# Designing a minibinder for GvpU

The target was gas vesicle accessory protein GvpU from an unclassified Pseudomonas, possibly a single domain of it.

Target sequence: MKDPFLATLVKTVHDHSLSFGITLITQGGVISGHLISTKEYFEDFSNSIANAWPGGPSEDVRSGFAAWSEFRKADDAGHDEFIHLKNARYVYGNQLVPNGKIGILWRGKLSEVTGFSLGACEVS

Starting binder sequence: HRIRIRPNFPEMLRSLRGILARYARQIEAAPGSPEYERLARDYREKLELYGYVRAAQEEAERAQ

Computed backbone of the complex, before any changes:
Amino acid sequence: MKDPFLATLVKTVHDHSLSFGITLITQGGVISGHLISTKEYFEDFSNSIANAWPGGPSEDVRSGFAAWSEFRKADDAGHDEFIHLKNARYVYGNQLVPNGKIGILWRGKLSEVTGFSLGACEVS
Amino acid sequence: HRIRIRPNFPEMLRSLRGILARYARQIEAAPGSPEYERLARDYREKLELYGYVRAAQEEAERAQ
């Protein structure tokens, strides 16, 4: 049930640490963002939580996030099961959500993608 | 205001060409190695992806 071209694209991004814009059609909606590796996703996720920690993260907090991040990277051993985006935004009518300068981190199942287009969405 | 999809085909094609060149060099350096079949398969997959992106670029240019 996976698009083999999209799967190869995701694998290539994982293997070579590339990033480029993409728009995905899923049952949950249309999402636009930049395709990234599993590694980059969990590093960005861990950094965002650590940076939000009041007073900065302690050694135990940093170690815990690092261990969790390594577990999630290893757990996604099939780089063809999930797709990860940064600066992601849902397309809702004529709006991108969120509509600020910074989008969100997004993770979804590759098998839930029913279509895609190369390129991220922008407001013209 | 309107929303549109903005692909960057030249950047994608440049990246893929670099990857293909690296695979070609690894394959050339590894005759008879146990990795040869894996490298050849990976190269073919990336070549098909390159063709897909190039076809998408050509289609976008015709629609102009």

All structures and changes in binding described here are a computational model's predictions, not experimental observations.

## The binder's strand and helices

The first trial combined R2Y and L49D. Near the binder's N-terminus, Arg2 hydrogen-bonded through its backbone to the target's Ser124, while Leu49, in the second helix, lay against the target's Thr8 and Leu9. Predicted binding was reduced, and the variant could not be placed reliably. Burying a carboxylate against leucine is costly, which makes Asp49 a plausible cause, although Tyr2 may have contributed.

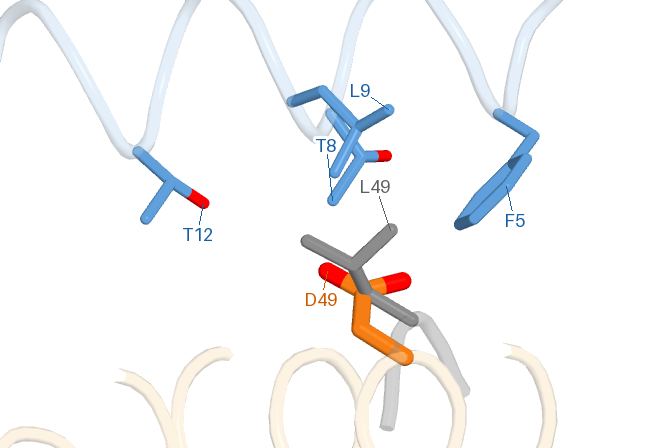
L49D beside the target's Phe5, Thr8, Leu9 and Thr12, with the old side chain gray, the new one orange and target residues blue. Dashes in these pictures mark polar contacts in a single prediction; the text follows the consensus of the predictions, so the two can differ.

Trial 2 made R22S and Y23K in the first helix, where both original residues only grazed the target's His16. Predicted binding was unchanged. Neither replacement held a steady contact, and the binder's His1 left the target's Val123, suggesting that these contacts mattered little. The starting design remained the parent sequence.

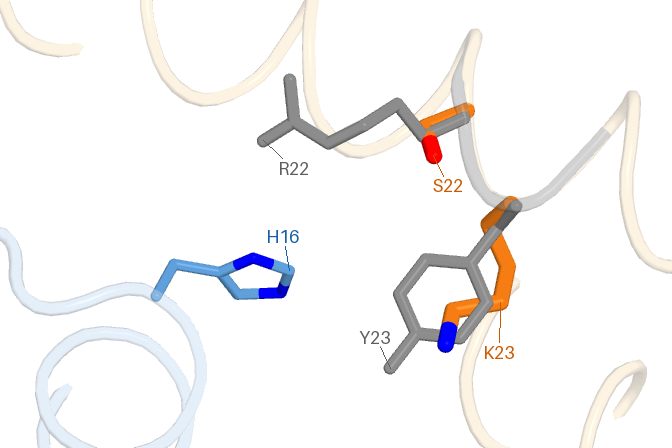
R22S and Y23K near the target's His16.

Trial 3 paired R4W with L16Q. Arg4, in the binder's strand, made backbone hydrogen bonding with the target's Glu122 and rested on Ser124; the binder's Leu16 brushed the target's Thr12. Predicted affinity fell, and no dependable pose emerged. A bulky indole might have disturbed the strand pairing, or glutamine might have weakened the first helix's nonpolar packing.

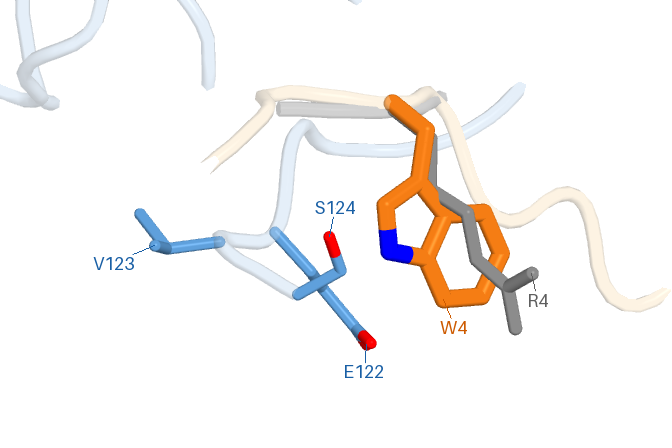
R4W beside the target's Glu122, Val123 and Ser124.

## Around the target's Gly119 and Ala120

Trial 4 introduced I5P and I19V. The strand residue Ile5 touched the target's Thr23 and Gly119, and Ile19, in the first helix, touched its His16. Predicted affinity rose, and this variant became the parent sequence. Pro5 sat against the target's Ser117, Gly119 and Cys121, while Val19 kept His16 and added Leu18. Nearby, the binder's Ile3 gained Val123, Pro7 gained Leu118, and His1 hydrogen-bonded to the backbone of Ser124. Proline restricts the backbone and may have held the strand's end in a useful shape, but its effect could not be separated from that of valine.

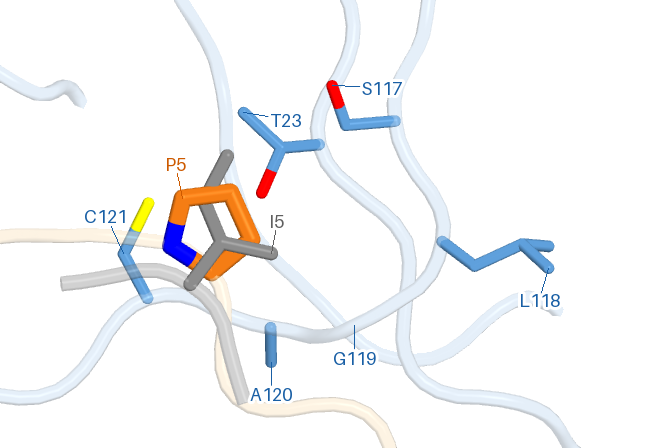
I5P with the target's Thr23 and the stretch from Ser117 to Cys121.

In trial 5, P5M and P7L replaced that proline and the loop proline lying on the target's Leu118 and Gly119. Predicted binding was reduced. Met5 contacted Gly119, Ala120 and Cys121 but not Ser117, and Leu7 only skimmed the surface. The binder's Ile3 lost Val123 and its Ser15 lost Phe20, although Arg4 gained Ser124. Compact, rigid rings probably suited this stretch better than longer, flexible side chains.

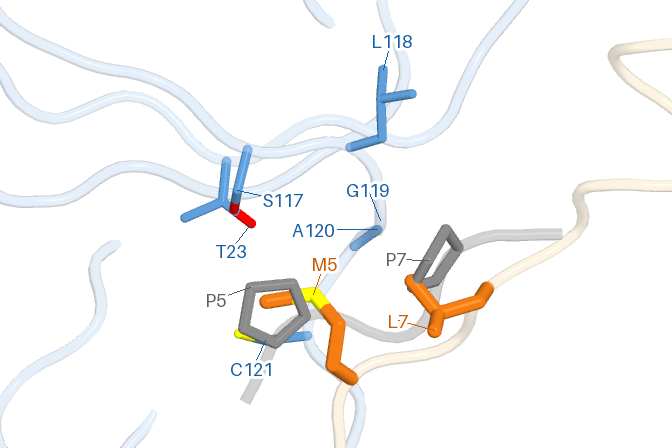
P5M and P7L with the target's Thr23 and Ser117 through Cys121.

Trial 6 made R6K alone. Arg6, just past the strand, hydrogen-bonded backbone to backbone with the target's Ala120 and leaned on Glu122. The mutation left predicted affinity level and was not kept. Lys6 preserved both contacts and formed a salt bridge with Glu122, so either long, basic side chain appeared to serve.

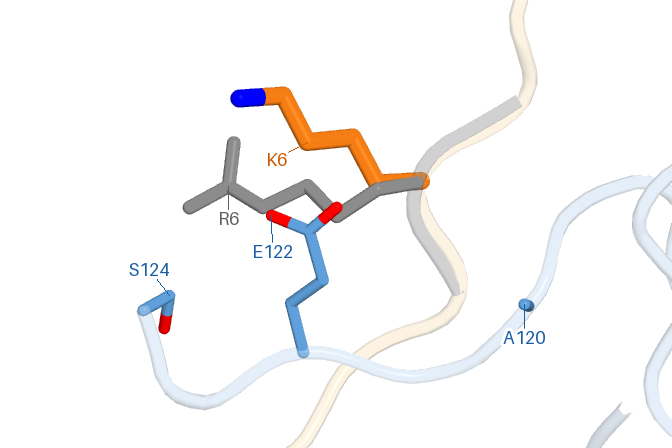
R6K beside the target's Ala120, Glu122 and Ser124.

## The surface around the target's Thr8 and His16

Trial 7 applied E45T to a second-helix residue that rested on the target's Thr8. Predicted binding was unchanged. The shorter threonine scarcely reached Thr8, implying that this contact contributed little.

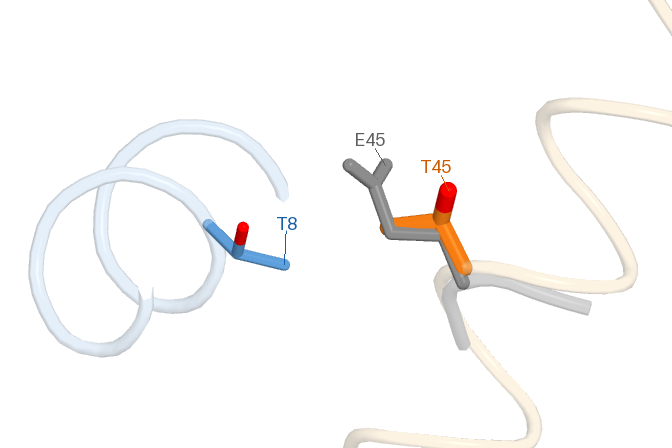
E45T beside the target's Thr8.

Trial 8 changed the same glutamate with E45S and added L49V, where the parent's leucine covered the target's Phe5, Leu9 and Thr12. Again predicted affinity held steady. Ser45 just brushed Thr8 and Val49 retained only Phe5; the binder also lost the His1 hydrogen bond to Ser124 and the Ser15 contact with Phe20. Set beside the aspartate of trial 1, this suggested that nonpolar character mattered more than size at position 49.

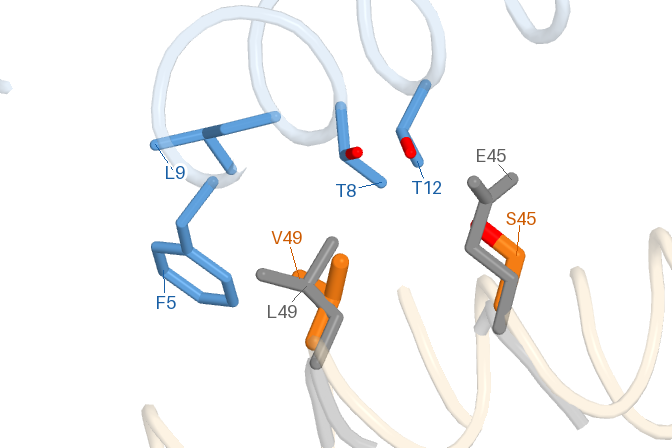
L49V and E45S with the target's Phe5, Thr8, Leu9 and Thr12.

Trial 9 combined R6K with R22K. Arg6 engaged the target's Ala120 and Glu122, and in this parent Arg22 hydrogen-bonded to its His16. There was no appreciable change in predicted binding. Lys6 kept the arginine's contacts, whereas Lys22 only grazed His16, so that hydrogen bond seemed dispensable.

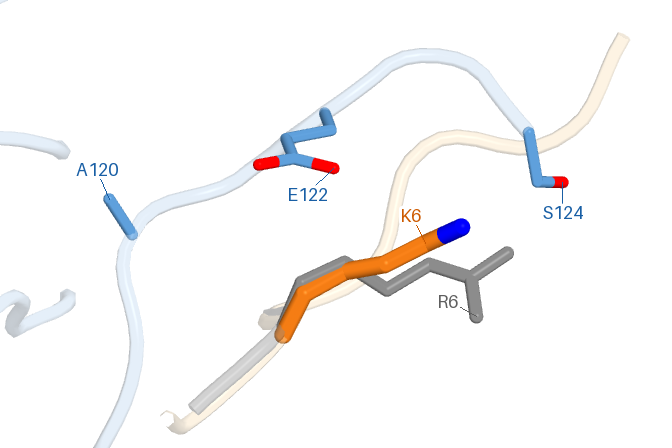
R6K with the target's Ala120, Glu122 and Ser124.

R22T, in trial 10, replaced the same His16-bonded arginine on its own. Predicted binding was unchanged, even though Thr22 made no lasting contact and the binder's His1 lost its bond to the target's Ser124. Position 22 apparently tolerated a range of polar residues. The parent sequence was still that of trial 4.

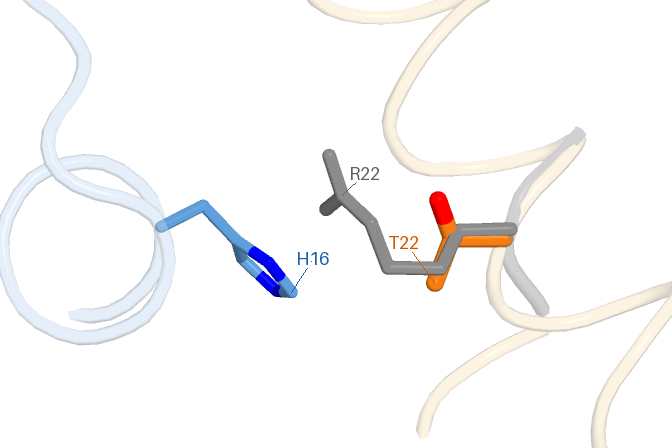
R22T near the target's His16.

Trial 11 made K46V in the second helix. Lys46 lay on the target's Thr12 and, in the starting design, had been close to the like-charged Lys11 of the target. Predicted binding was improved, and the mutation was carried forward. Val46 itself hardly touched Thr12, but the binder's Asp42 and Glu45 both formed salt bridges with Lys11. Removing a competing positive charge probably freed these acidic neighbors to pair with the target.

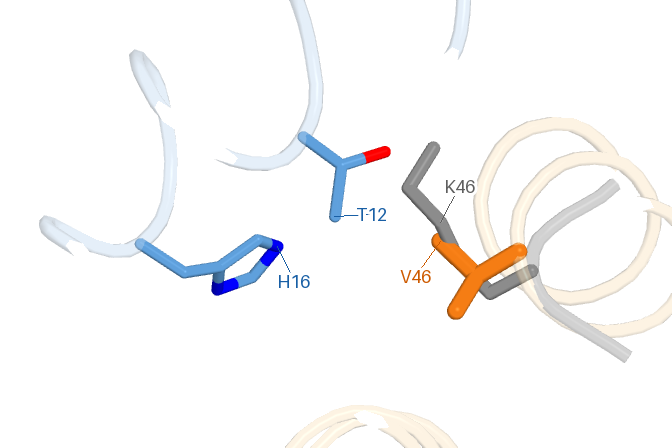
K46V with the target's Thr12 and His16.

Trial 12 brought together R6Y and V19Q. Arg6 contacted the target's Ala120 and Glu122, and Val19 its His16 and Leu18. Predicted affinity fell sharply, with no trustworthy pose. Tyrosine removed the positive charge beside Glu122, which lysine had preserved, and glutamine put a polar group into a nonpolar contact. Either change could have been responsible.

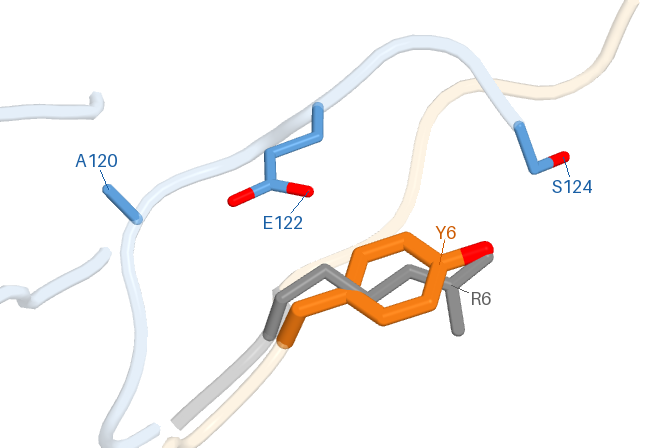
R6Y beside the target's Ala120, Glu122 and Ser124.

## Around the target's Phe5, Phe20 and Leu118

Trial 13 introduced E11Y and A56D. Glu11, in the first helix, had no regular target partner, and Ala56, in the second, lightly touched the target's Leu118. Predicted affinity rose, giving a new parent sequence. Tyr11 packed against the target's Phe20, and both Asp56 and the binder's Val53 settled against Leu118. Val19 exchanged Leu18 for Thr12, Leu49 lost Thr12, and the Glu45 salt bridge disappeared. The new aromatic contact was an attractive explanation, though neither mutation was tried alone.

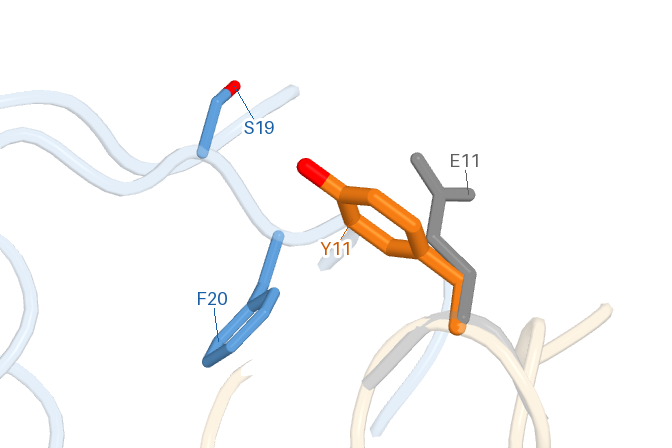
E11Y beside the target's Ser19 and Phe20.

Trial 14 made L47Q and Y52N in the second helix. Leu47 had no steady target contact, whereas Tyr52 lay against the target's Phe5, Phe116 and Leu118. Predicted binding was improved, and both mutations entered the parent sequence. Gln47 stayed clear of the target and Asn52 touched only Phe5. The binder's Leu49 gained Phe5 and Thr12, Glu45 recovered its salt bridge with Lys11, and Val19 lost Thr12. The smaller residue may have let the helix seat differently, but the contacts did not fully explain the gain.

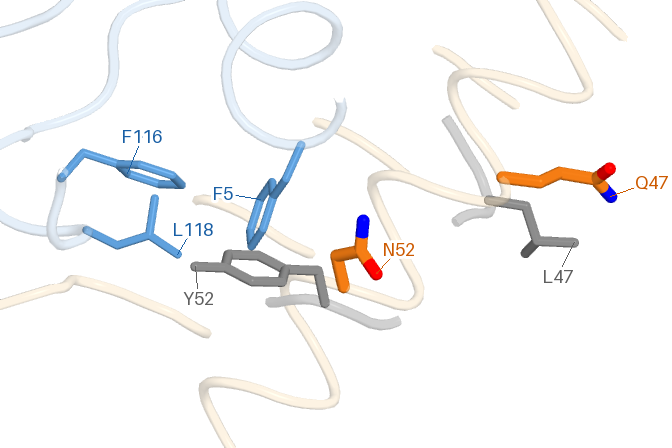
Y52N and L47Q, with the target's Phe5, Phe116 and Leu118.

## The strand and the nonpolar helix faces

Trial 15 paired I3V with R6K. Ile3 nestled among the target's Asn94, Gln95, Leu96, Cys121 and Val123, while Arg6 met Ala120 and Glu122. Predicted binding was unchanged, so the parent stood. Val3 lost only Val123 and Lys6 kept the existing contacts, suggesting that a slightly smaller branched residue sufficed at position 3.

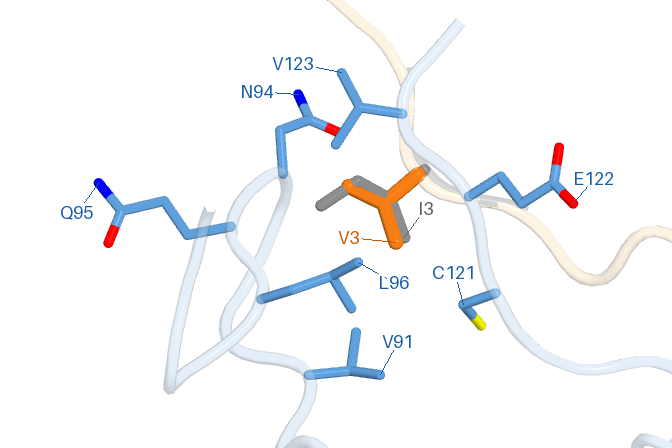
I3V among the target's Val91, Asn94 to Leu96, and Cys121 to Val123.

In trial 16, R6K accompanied M12K. Arg6 still contacted the target's Ala120 and Glu122, and Met12, in the first helix, packed between its Phe20 and Leu118. Predicted affinity fell. Both lysines retained these contacts, and Lys12 added a hydrogen bond to the backbone of the target's Gly21. The binder's Pro7, however, lost Leu118 and Gly119, while Phe9 gained Leu118. Because R6K alone had been neutral, M12K was the likely cause: the hydrogen bond probably did not repay the cost of a charge in nonpolar surroundings.

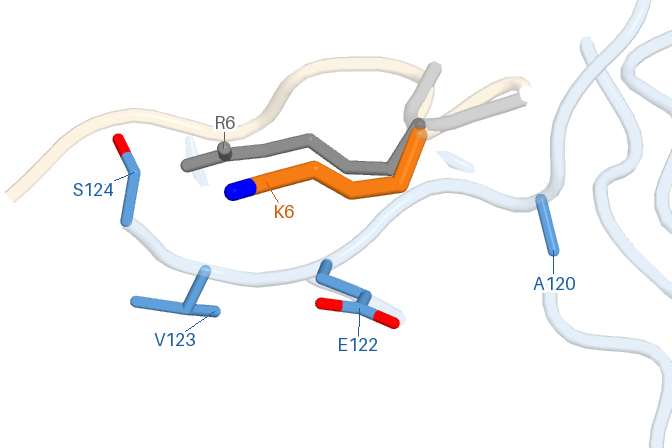
R6K with the target's Ala120, Glu122, Val123 and Ser124.

Trial 17 made P5S and V53E. Pro5 rested on the target's Ser117, Gly119 and Cys121, and Val53 on its Phe5 and Leu118. Predicted binding was greatly reduced, and the binder's position became uncertain. Serine could have loosened the strand, while glutamate could have forced a charge against a hydrophobic patch.

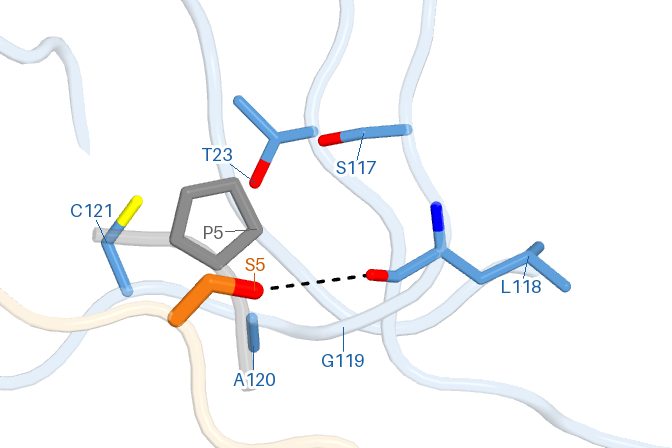
P5S with the target's Thr23 and Ser117 through Cys121.

Trial 18 combined I3K and L49E. Ile3 occupied the site around the target's Leu96 and Cys121, and Leu49 covered its Phe5, Thr8, Leu9 and Thr12. Predicted affinity fell steeply, leaving no reliable pose. Both positions had accepted valine, so charge at one or both was the probable difficulty.

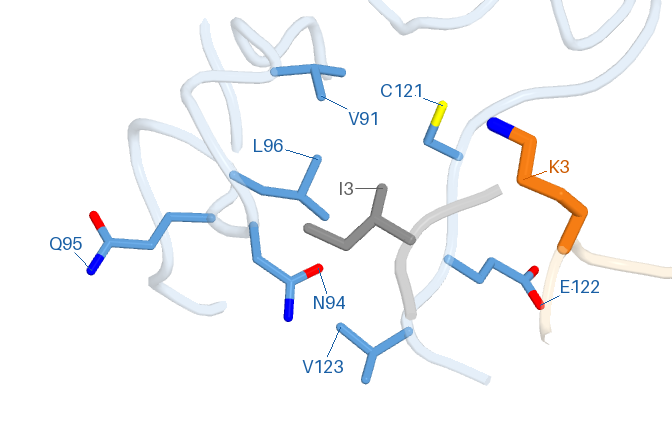
I3K, laid onto the parent's pose, among the target's Val91, Asn94 to Leu96, and Cys121 to Val123.

## The whole interface

The best design came from trial 14 and carried I5P, E11Y, I19V, K46V, L47Q, Y52N and A56D. Its interface was modelled with confidence, and its predicted binding was greatly improved over the start.

Final binder sequence: HRIRPRPNFPYMLRSLRGVLARYARQIEAAPGSPEYERLARDYREVQELYGNVRADQEEAERAQ

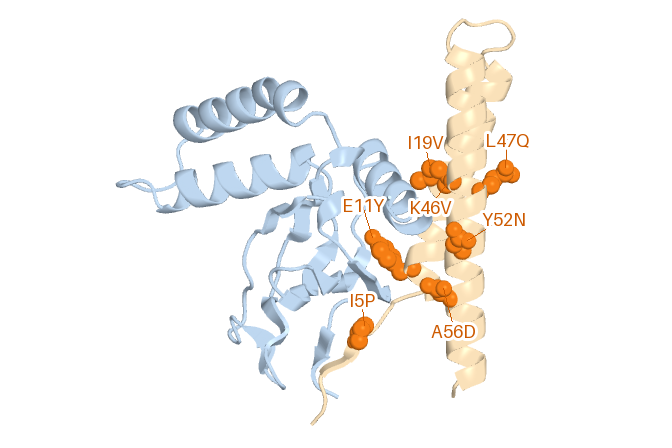
The final complex, with the target pale blue, the binder pale orange and side chains that differ from the start as orange spheres.

The predictions favored a binder whose residues 2, 4 and 6 paired through their backbones with the target's Ser124, Glu122 and Ala120. Along this segment they favored isoleucine or valine at position 3, prolines at 5 and 7, and arginine or lysine at 6.

On the helices, they favored nonpolar side chains at binder positions 12, 19, 49 and 53, facing the target's Phe20, His16, Phe5 and Leu118. Tyr11 with Asp56, and Gln47 with Asn52, were favored as pairs. Near the target's Lys11, the preferred arrangement was an uncharged residue at 46 with acidic residues at 42 and 45, while positions 22 and 23 appeared permissive. The changes to avoid were a positive charge at 46 and, on evidence mostly from paired mutations, loss of the prolines or charged side chains at 3, 12, 49 and 53.